# Reshaping an antibody against an archaeal DUF504 protein

The surface this antibody covers on its target, an archaeal DUF504 domain-containing protein, centers on a loop that mixes charged side chains with glycine, alanine and proline. Around it lie strand residues, part of a helix and a second loop, offering both hydrophobic and basic groups.

Target sequence: MKNPKTARDTLLKIFWVMGSLSDVIIEILHRGAPGDVKRIRGEDIRRVGKHWLETYSSSDIPYHRVLRIYYKGKLVFSRLKDDIVVDINELLRKDSEDP

Starting antibody variable domains: VH: EVQLVESGGGLVQPGGSLRLSCAASGFDFIISYMNWVRQAPGKGLEWVGEISPKLDGGTTHYAESVKGRFTISRDDSKNSLYLQMNSLKTEDTAVYYCARPGSIITYIGGKIIYIFPWGQGTTVTVSS VL: DIVMTQTPLSLSVTPGQPASISCKSSQSLLLDDGRIYFNWVLQKPGQSPQRLIYEASKRDSGVPDRFSGSGSGTDFTLKISRVEAEDVGVYYCMQILELWTFGQGTKLEIK

The predicted pose of the binder on its target:
Amino acid sequence: MKNPKTARDTLLKIFWVMGSLSDVIIEILHRGAPGDVKRIRGEDIRRVGKHWLETYSSSDIPYHRVLRIYYKGKLVFSRLKDDIVVDINELLRKDSEDP
Amino acid sequence: EVQLVESGGGLVQPGGSLRLSCAASGFDFIISYMNWVRQAPGKGLEWVGEISPKLDGGTTHYAESVKGRFTISRDDSKNSLYLQMNSLKTEDTAVYYCARPGSIITYIGGKIIYIFPWGQGTTVTVSS
Amino acid sequence: DIVMTQTPLSLSVTPGQPASISCKSSQSLLLDDGRIYFNWVLQKPGQSPQRLIYEASKRDSGVPDRFSGSGSGTDFTLKISRVEAEDVGVYYCMQILELWTFGQGTKLEIK
Repeated sequence: MKNPKTARDTLLKIFWVMGSLSDVIIEILHRGAPGDVKRIRGEDIRRVGKHWLETYSSSDIPYHRVLRIYYKGKLVFSRLKDDIVVDINELLRKDSEDP
Repeated sequence: EVQLVESGGGLVQPGGSLRLSCAASGFDFIISYMNWVRQAPGKGLEWVGEISPKLDGGTTHYAESVKGRFTISRDDSKNSLYLQMNSLKTEDTAVYYCARPGSIITYIGGKIIYIFPWGQGTTVTVSS
Repeated sequence: DIVMTQTPLSLSVTPGQPASISCKSSQSLLLDDGRIYFNWVLQKPGQSPQRLIYEASKRDSGVPDRFSGSGSGTDFTLKISRVEAEDVGVYYCMQILELWTFGQGTKLEIK
């Protein structure tokens, strides 16, 4: 298992390799939602900024509030150490080699 | 099983201090926004304050009636929430509950079940 | 702060008859995620509060279907189609969109 990466680096890597975040789901900490978590579709991300995610539909999201990132349904980033995370680099290599 | 268990209540004179505890189990405490709520005898429910997850900065917010006198803290290693109450007044007499804003998600038979636990409460009496 | 205004503050109902409780919030509790950050809570005599309805209209597990909630903006209603003796207690509306606030409570009694 590779060392953990930041949420920002994970999203930038996906965007750089695939050209979009359309296959991404982001879970953020959100007071009052079920499990205190809100899900954001990658299509709602306008820009992966320096300090926050810019969205089309709501306020900007600071990276420290990003709890989990899923790529094509697989967990590729988590701030919780008990989560089992799949190596994003392996998934992106397979997608770029085996279209 | 999901549980919230408050403790540390008691009788105290005006101007005194008490520290309340809330032991949590059965859910992801580390990502939870935890709250204190109180109920004075014969009165309605009153929100006291909130602490956010440390992952979201661990910031605290308080009702005006307690701001500057009460301090909320958490210990994620012990799944515990605390309320330090200083400069207590007779109007602080109440049953104190810990709670969280969002439903706890659990799975029964492969289905998502939402539950919203309240503790039993702990009684604080401030009188001379 | 979001103010929650609850009416009536007291309600006396003959068993088997309907009851209705209203709650108004000072701002919309519907967020852009499609969720409504509004709950109904019941406190039976001598007990801790328990949630009945979440997201304005969804019943918690174990809550009888005679309880129903409605509303999506600032005006919310809890209805009990046929009041039973076990329904006595104080009903609170509450918002969890921002730092919590509660309505004043409605005491439901059987006459």

Numbering runs sequentially along each chain, and antibody residues are labeled heavy or light. All structures and binding effects here are computed, and only experiments could confirm them. Each design builds on the current lead, initially the starting antibody.

## Heavy L55P

Predicted binding with heavy L55P worsens sharply. The leucine rests against target R79 and makes a backbone hydrogen bond to it, whereas the proline form has no reliable placement on the target. Proline's rigid ring may distort this antibody loop, so leucine stays.

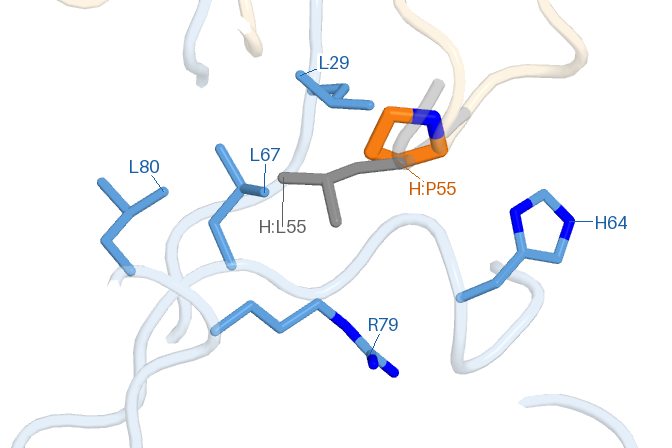
Heavy L55P near target R79 and L80, with the old side chain gray, the new one orange and target residues blue. Dashes in these pictures mark polar contacts in a single prediction; the description keeps to bonds found in a majority of the models.

## Heavy E50Y/light Y37V

Against the target, the heavy E50Y/light Y37V form is predicted to perform far worse than the current lead. Heavy E50 forms a salt bridge with target R31, while light Y37 hydrogen-bonds to target H30 and lies against H30 and G32. No dependable complex emerges without them, though the blame cannot be divided. Both substitutions are dropped.

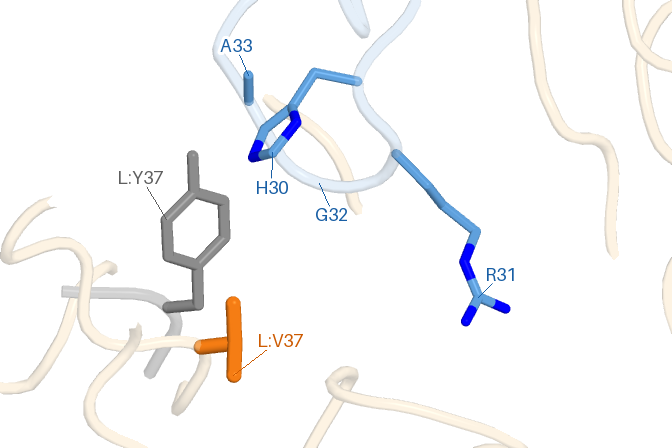
Light Y37V beside target H30, R31 and G32.

## Light L31D

For computed binding, light L31D is beneficial. Leucine only grazes target H30, but aspartate hydrogen-bonds to it. A carboxylate probably suits this polar spot, near target K38, better than a hydrocarbon does. This design becomes the current lead.

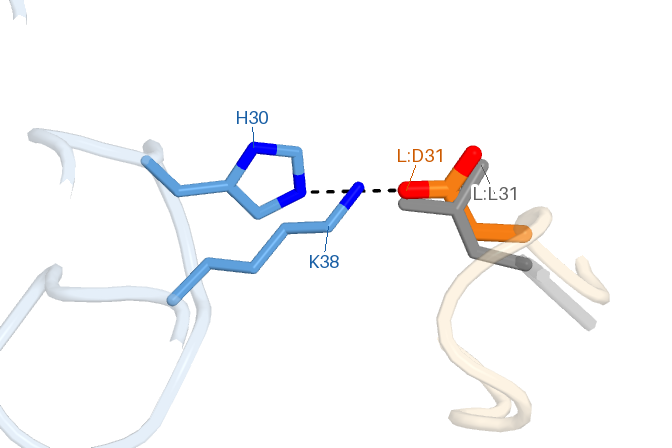
Light L31D with target H30 and K38.

## Light D31T

The thing to know about light D31T is that it weakens the modeled interaction. Threonine loses the hydrogen bond to target H30 and finds no lasting partner, and the backbone bond from heavy L55 to target R79 also disappears. Polarity alone seems insufficient, and aspartate stays.

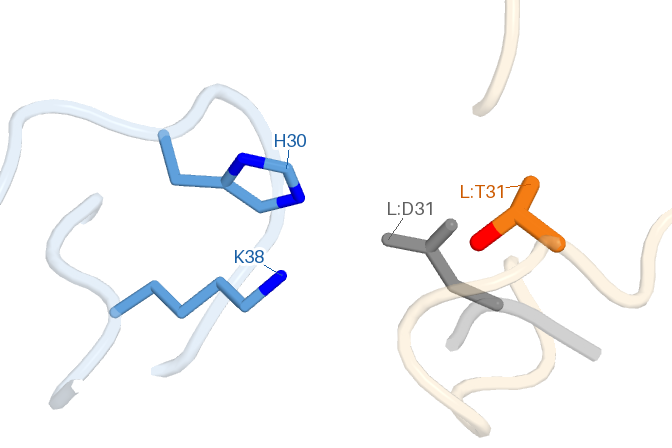
Light D31T with target H30 and K38.

## Heavy I31Y

If the antibody acquires heavy I31Y, the complex is expected to be less stable. Isoleucine nestles against target L29, L67 and L80. Tyrosine trades L29 for target R79, hydrogen-bonding to its backbone.

Meanwhile, heavy L55 and D56 lose their hydrogen bonds to target R79 and H64, and light Y37 stops packing against target H30. The larger ring may unsettle the fit, despite new contact between heavy L55 and target H64. Isoleucine remains.

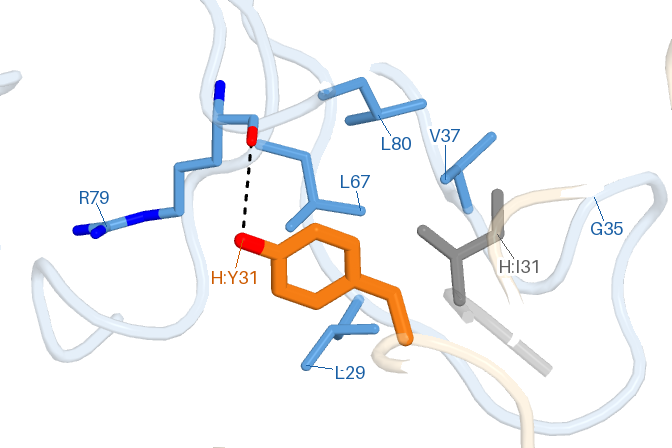
Heavy I31Y among target L29, L67, R79 and L80.

## Heavy L55E

Predicted binding with heavy L55E worsens. Glutamate still lies against target R79 and adds a salt bridge, but the backbone hydrogen bond goes, as does the bond between heavy D56 and target H64. The charge pair apparently cannot repay those losses, so leucine is kept.

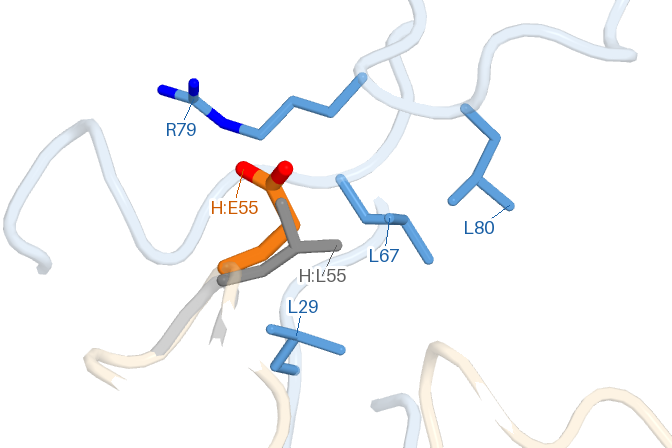
Heavy L55E near target L67, R79 and L80.

## Heavy D56S

The heavy D56S form is predicted to perform worse than the current lead. Aspartate hydrogen-bonds to target H64 and pairs with the positive charge of R65. Serine merely brushes target L29, against which heavy P53 now settles. This basic patch seems to prefer an acid, and aspartate stays.

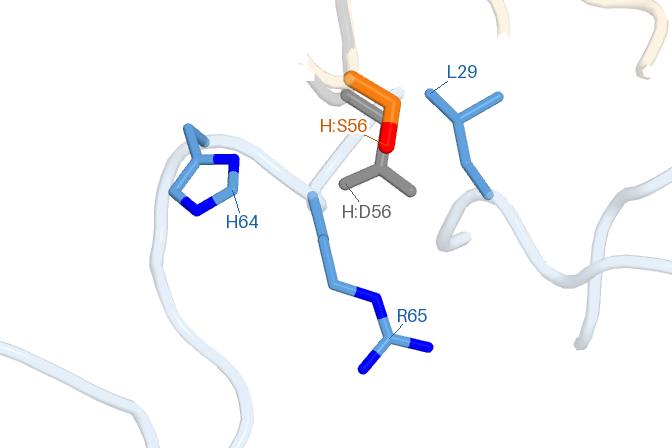
Heavy D56S with target L29, H64 and R65.

## Heavy I31Y/D56H

For computed binding, heavy I31Y/D56H is very harmful. It replaces the isoleucine on the target's leucine patch and the acid facing target H64 and R65, leaving no trustworthy bound structure. Tyrosine is unfavorable alone and histidine may compound the damage, but its separate effect is untested. Neither is kept.

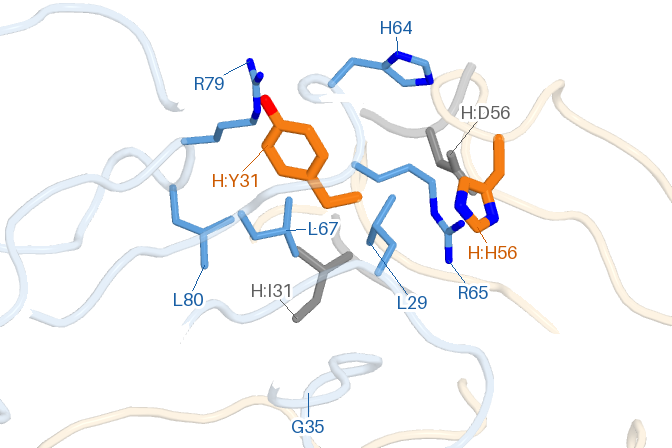
Heavy I31Y/D56H near target L29, H64, R65 and L80.

## Heavy Y33A

The thing to know about heavy Y33A is that it greatly weakens the predicted interaction. Tyrosine lies against target R31 and D36, with a backbone hydrogen bond to D36. The alanine form cannot be placed reliably, perhaps because a methyl group leaves the ring's space empty. The current lead stands.

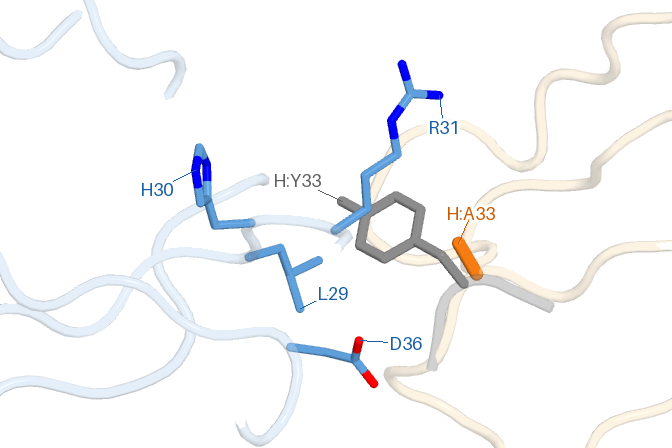
Heavy Y33A beside target R31 and D36.

## Light D33S

With light D33S, the complex is expected to be less stable. Aspartate sits against target K38, which serine hardly reaches. Hydrogen bonds from light D31 to target H30 and heavy L55 to target R79 also vanish. An acid near the lysine may help position this light-chain loop, and it is retained.

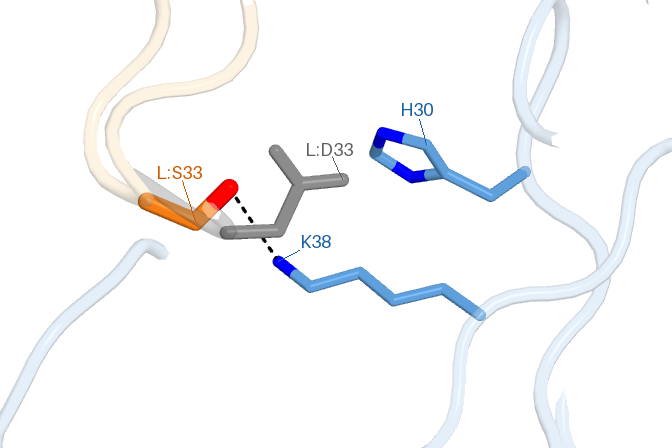
Light D33S with target H30 and K38.

## Heavy Y33T

Predicted binding with heavy Y33T worsens greatly, and no convincing bound arrangement appears. Threonine offers a hydroxyl and more bulk than alanine, but probably cannot span target R31 and D36 as the broad aromatic ring does. Tyrosine stays.

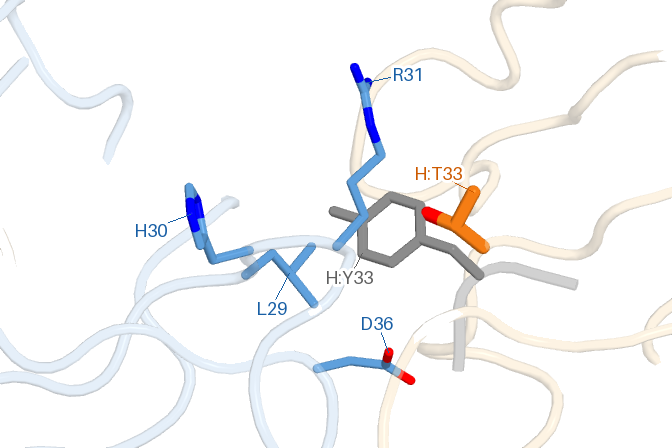
Heavy Y33T beside target R31 and D36.

## Heavy L55D

Against the target, the heavy L55D form is predicted to do worse than the current lead. Aspartate gives up leucine's packing and backbone bond with target R79, only skimming the nearby surface. Heavy P53 gains contact with target L29, but heavy D56 again loses its bond to target H64. Adjacent acids may disturb this loop, and leucine remains.

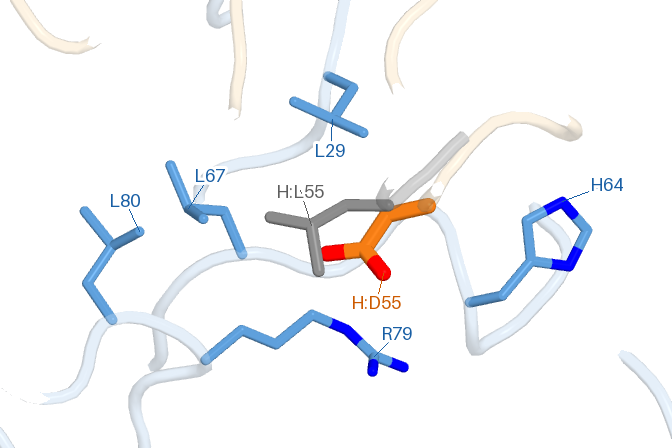
Heavy L55D near target L29, H64 and R79.

## Light R35G

For modeled binding, light R35G is harmful. Arginine leans on target P34, while glycine makes no persistent contact. The current lead's salt bridge between light D32 and target K38 also breaks, suggesting that arginine helps organize its own loop. The substitution is discarded.

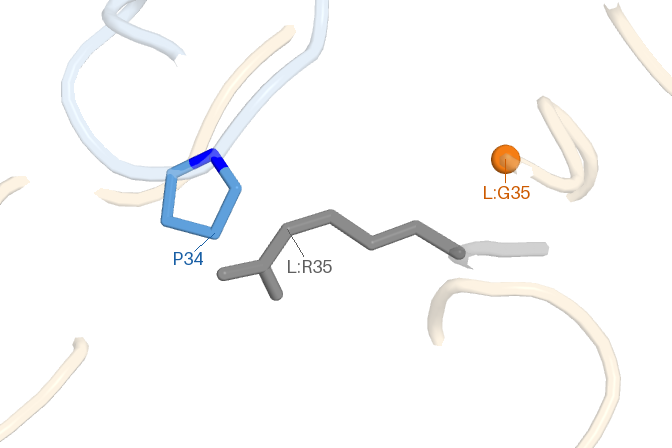
Light R35G next to target P34.

## Heavy Y33K/light I96N

Together, heavy Y33K/light I96N severely weaken the predicted interaction. The original residues cover target R31, D36 and G32, and the new form has no credible placement. Lysine might be repelled by target R31, but losing the ring could suffice, as alanine and threonine suggest. The asparagine's share is unknown, and both substitutions are dropped.

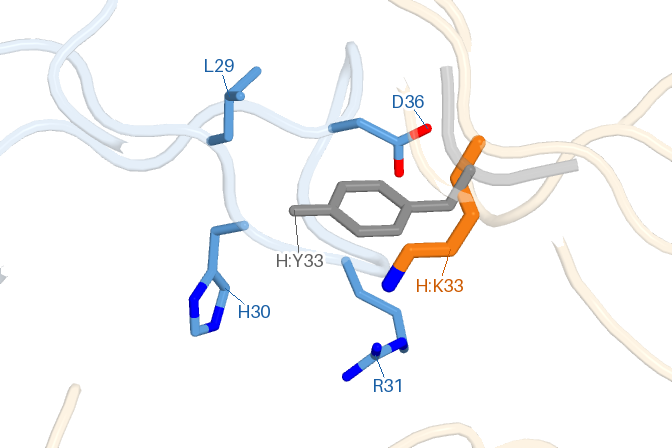
Heavy Y33K overlaid on the earlier design's pose, near target R31 and D36.

## Heavy G57F/I104V

Assuming the antibody acquires heavy G57F/I104V, the complex is expected to be more stable. Phenylalanine reaches target H64 where glycine has no lasting contact, and heavy G102 gains a backbone hydrogen bond to target D36. Heavy position 104 makes no steady contact in either form. Aromatic packing is a plausible contributor, but neither substitution is tested alone. Both enter the current lead.

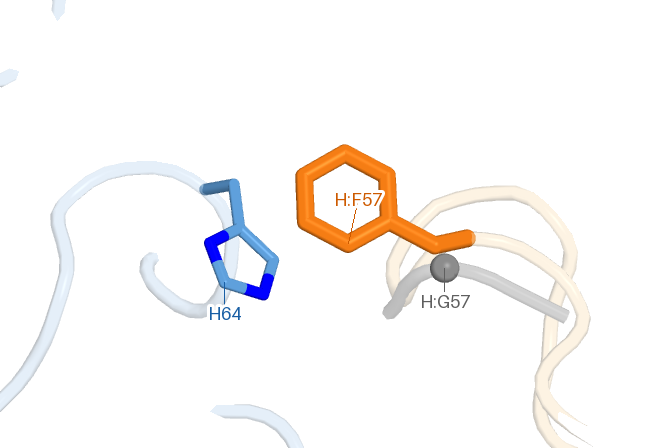
Heavy G57F next to target H64.

## Heavy P101A

Predicted binding with heavy P101A improves. Proline presses against target R31, G32 and D36, while alanine only brushes G32 and D36. However, neighboring heavy R100 now hydrogen-bonds to the backbone of target G35 and packs against D36. Removing proline's constraint may let the loop settle more favorably. Alanine is carried forward.

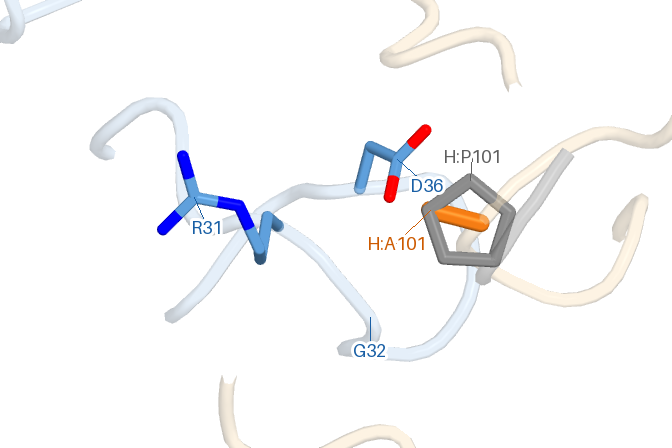
Heavy P101A with target R31, G32 and D36.

## Heavy I115R/light D32S/light E98Q

The heavy I115R/light D32S/light E98Q form is predicted to perform better than the current lead. Light S32 hydrogen-bonds to target K38, replacing aspartate's salt bridge there and its contact with target S58. Before and after, light position 98 only grazes target R31, and heavy position 115 has no stable contact. These contacts do not explain the gain. All three substitutions are kept.

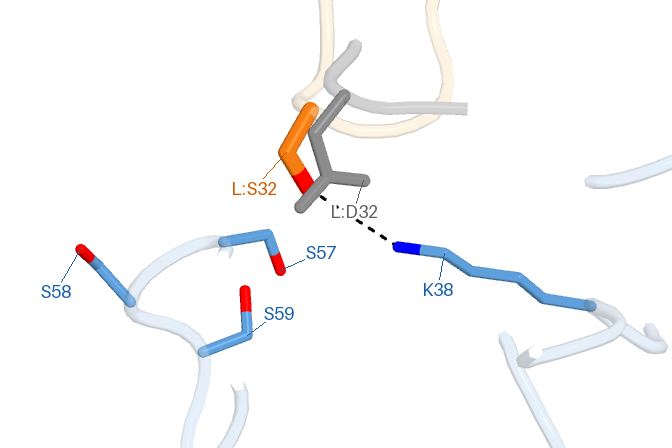
Light D32S near target K38 and S58.

## Light Y37Q

For computed binding, light Y37Q is harmful. In the current lead, tyrosine covers target G32 and A33, whereas glutamine makes no sustained contact. Light D31 also loses its bond to target H30, and light I96 slips off target G32. A flat ring probably fits these small residues better than a flexible amide, so tyrosine stays.

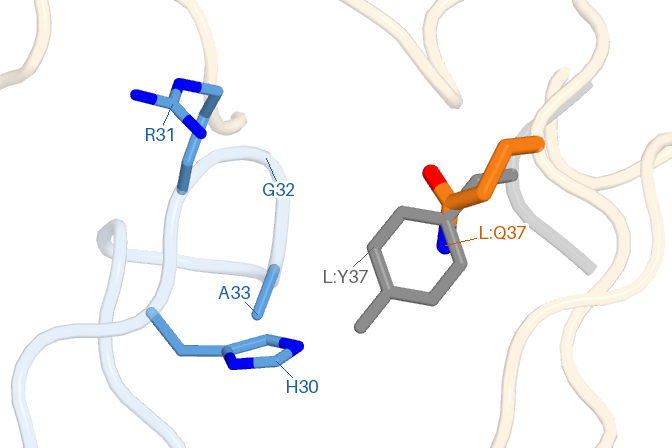
Light Y37Q beside target H30, G32 and A33.

## The resulting antibody

The best design combines heavy G57F/P101A/I104V/I115R with light L31D/D32S/E98Q. It is predicted to bind far better than the starting antibody, and its interface is modeled with confidence.

Final sequences: VH: EVQLVESGGGLVQPGGSLRLSCAASGFDFIISYMNWVRQAPGKGLEWVGEISPKLDFGTTHYAESVKGRFTISRDDSKNSLYLQMNSLKTEDTAVYYCARAGSVITYIGGKIIYRFPWGQGTTVTVSS VL: DIVMTQTPLSLSVTPGQPASISCKSSQSLLDSDGRIYFNWVLQKPGQSPQRLIYEASKRDSGVPDRFSGSGSGTDFTLKISRVEAEDVGVYYCMQILQLWTFGQGTKLEIK

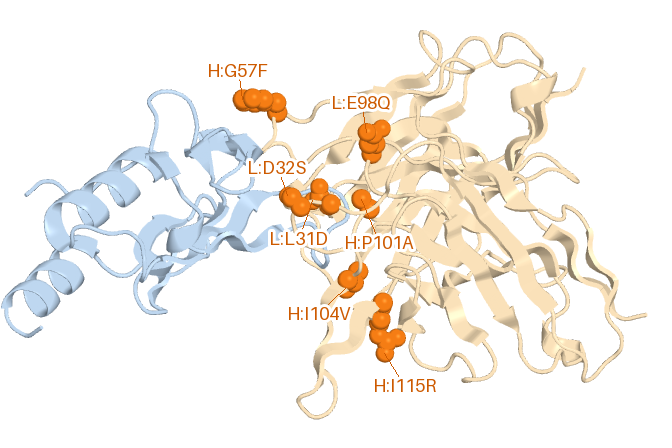
The whole final complex, with the target pale blue, the antibody pale orange and side chains that differ from the start as orange spheres.

## What this target wants

The predictions favor enclosing the target's central loop with tyrosines at heavy 33 and light 37, and with light R35 against target P34. Heavy E50 and R100 supply opposite charges for target R31 and D36, although neither is tested alone. Alanine is preferred to proline at heavy 101, apparently because it helps heavy R100 engage.

Around that loop, the models favor isoleucine at heavy 31 on the leucine patch, leucine at heavy 55 against target R79, and aspartate at heavy 56 facing target H64 and R65. Phenylalanine at heavy 57 adds packing as part of a favorable pair. Aspartates at light 31 and 33 suit target H30 and K38.

The predictions argue against removing either tyrosine ring, putting proline or an acid at heavy 55, enlarging heavy 31 to tyrosine, or exchanging those aspartates for small hydroxyl side chains. They also discourage gaining a new salt bridge or hydrogen bond at the expense of the bonds around it.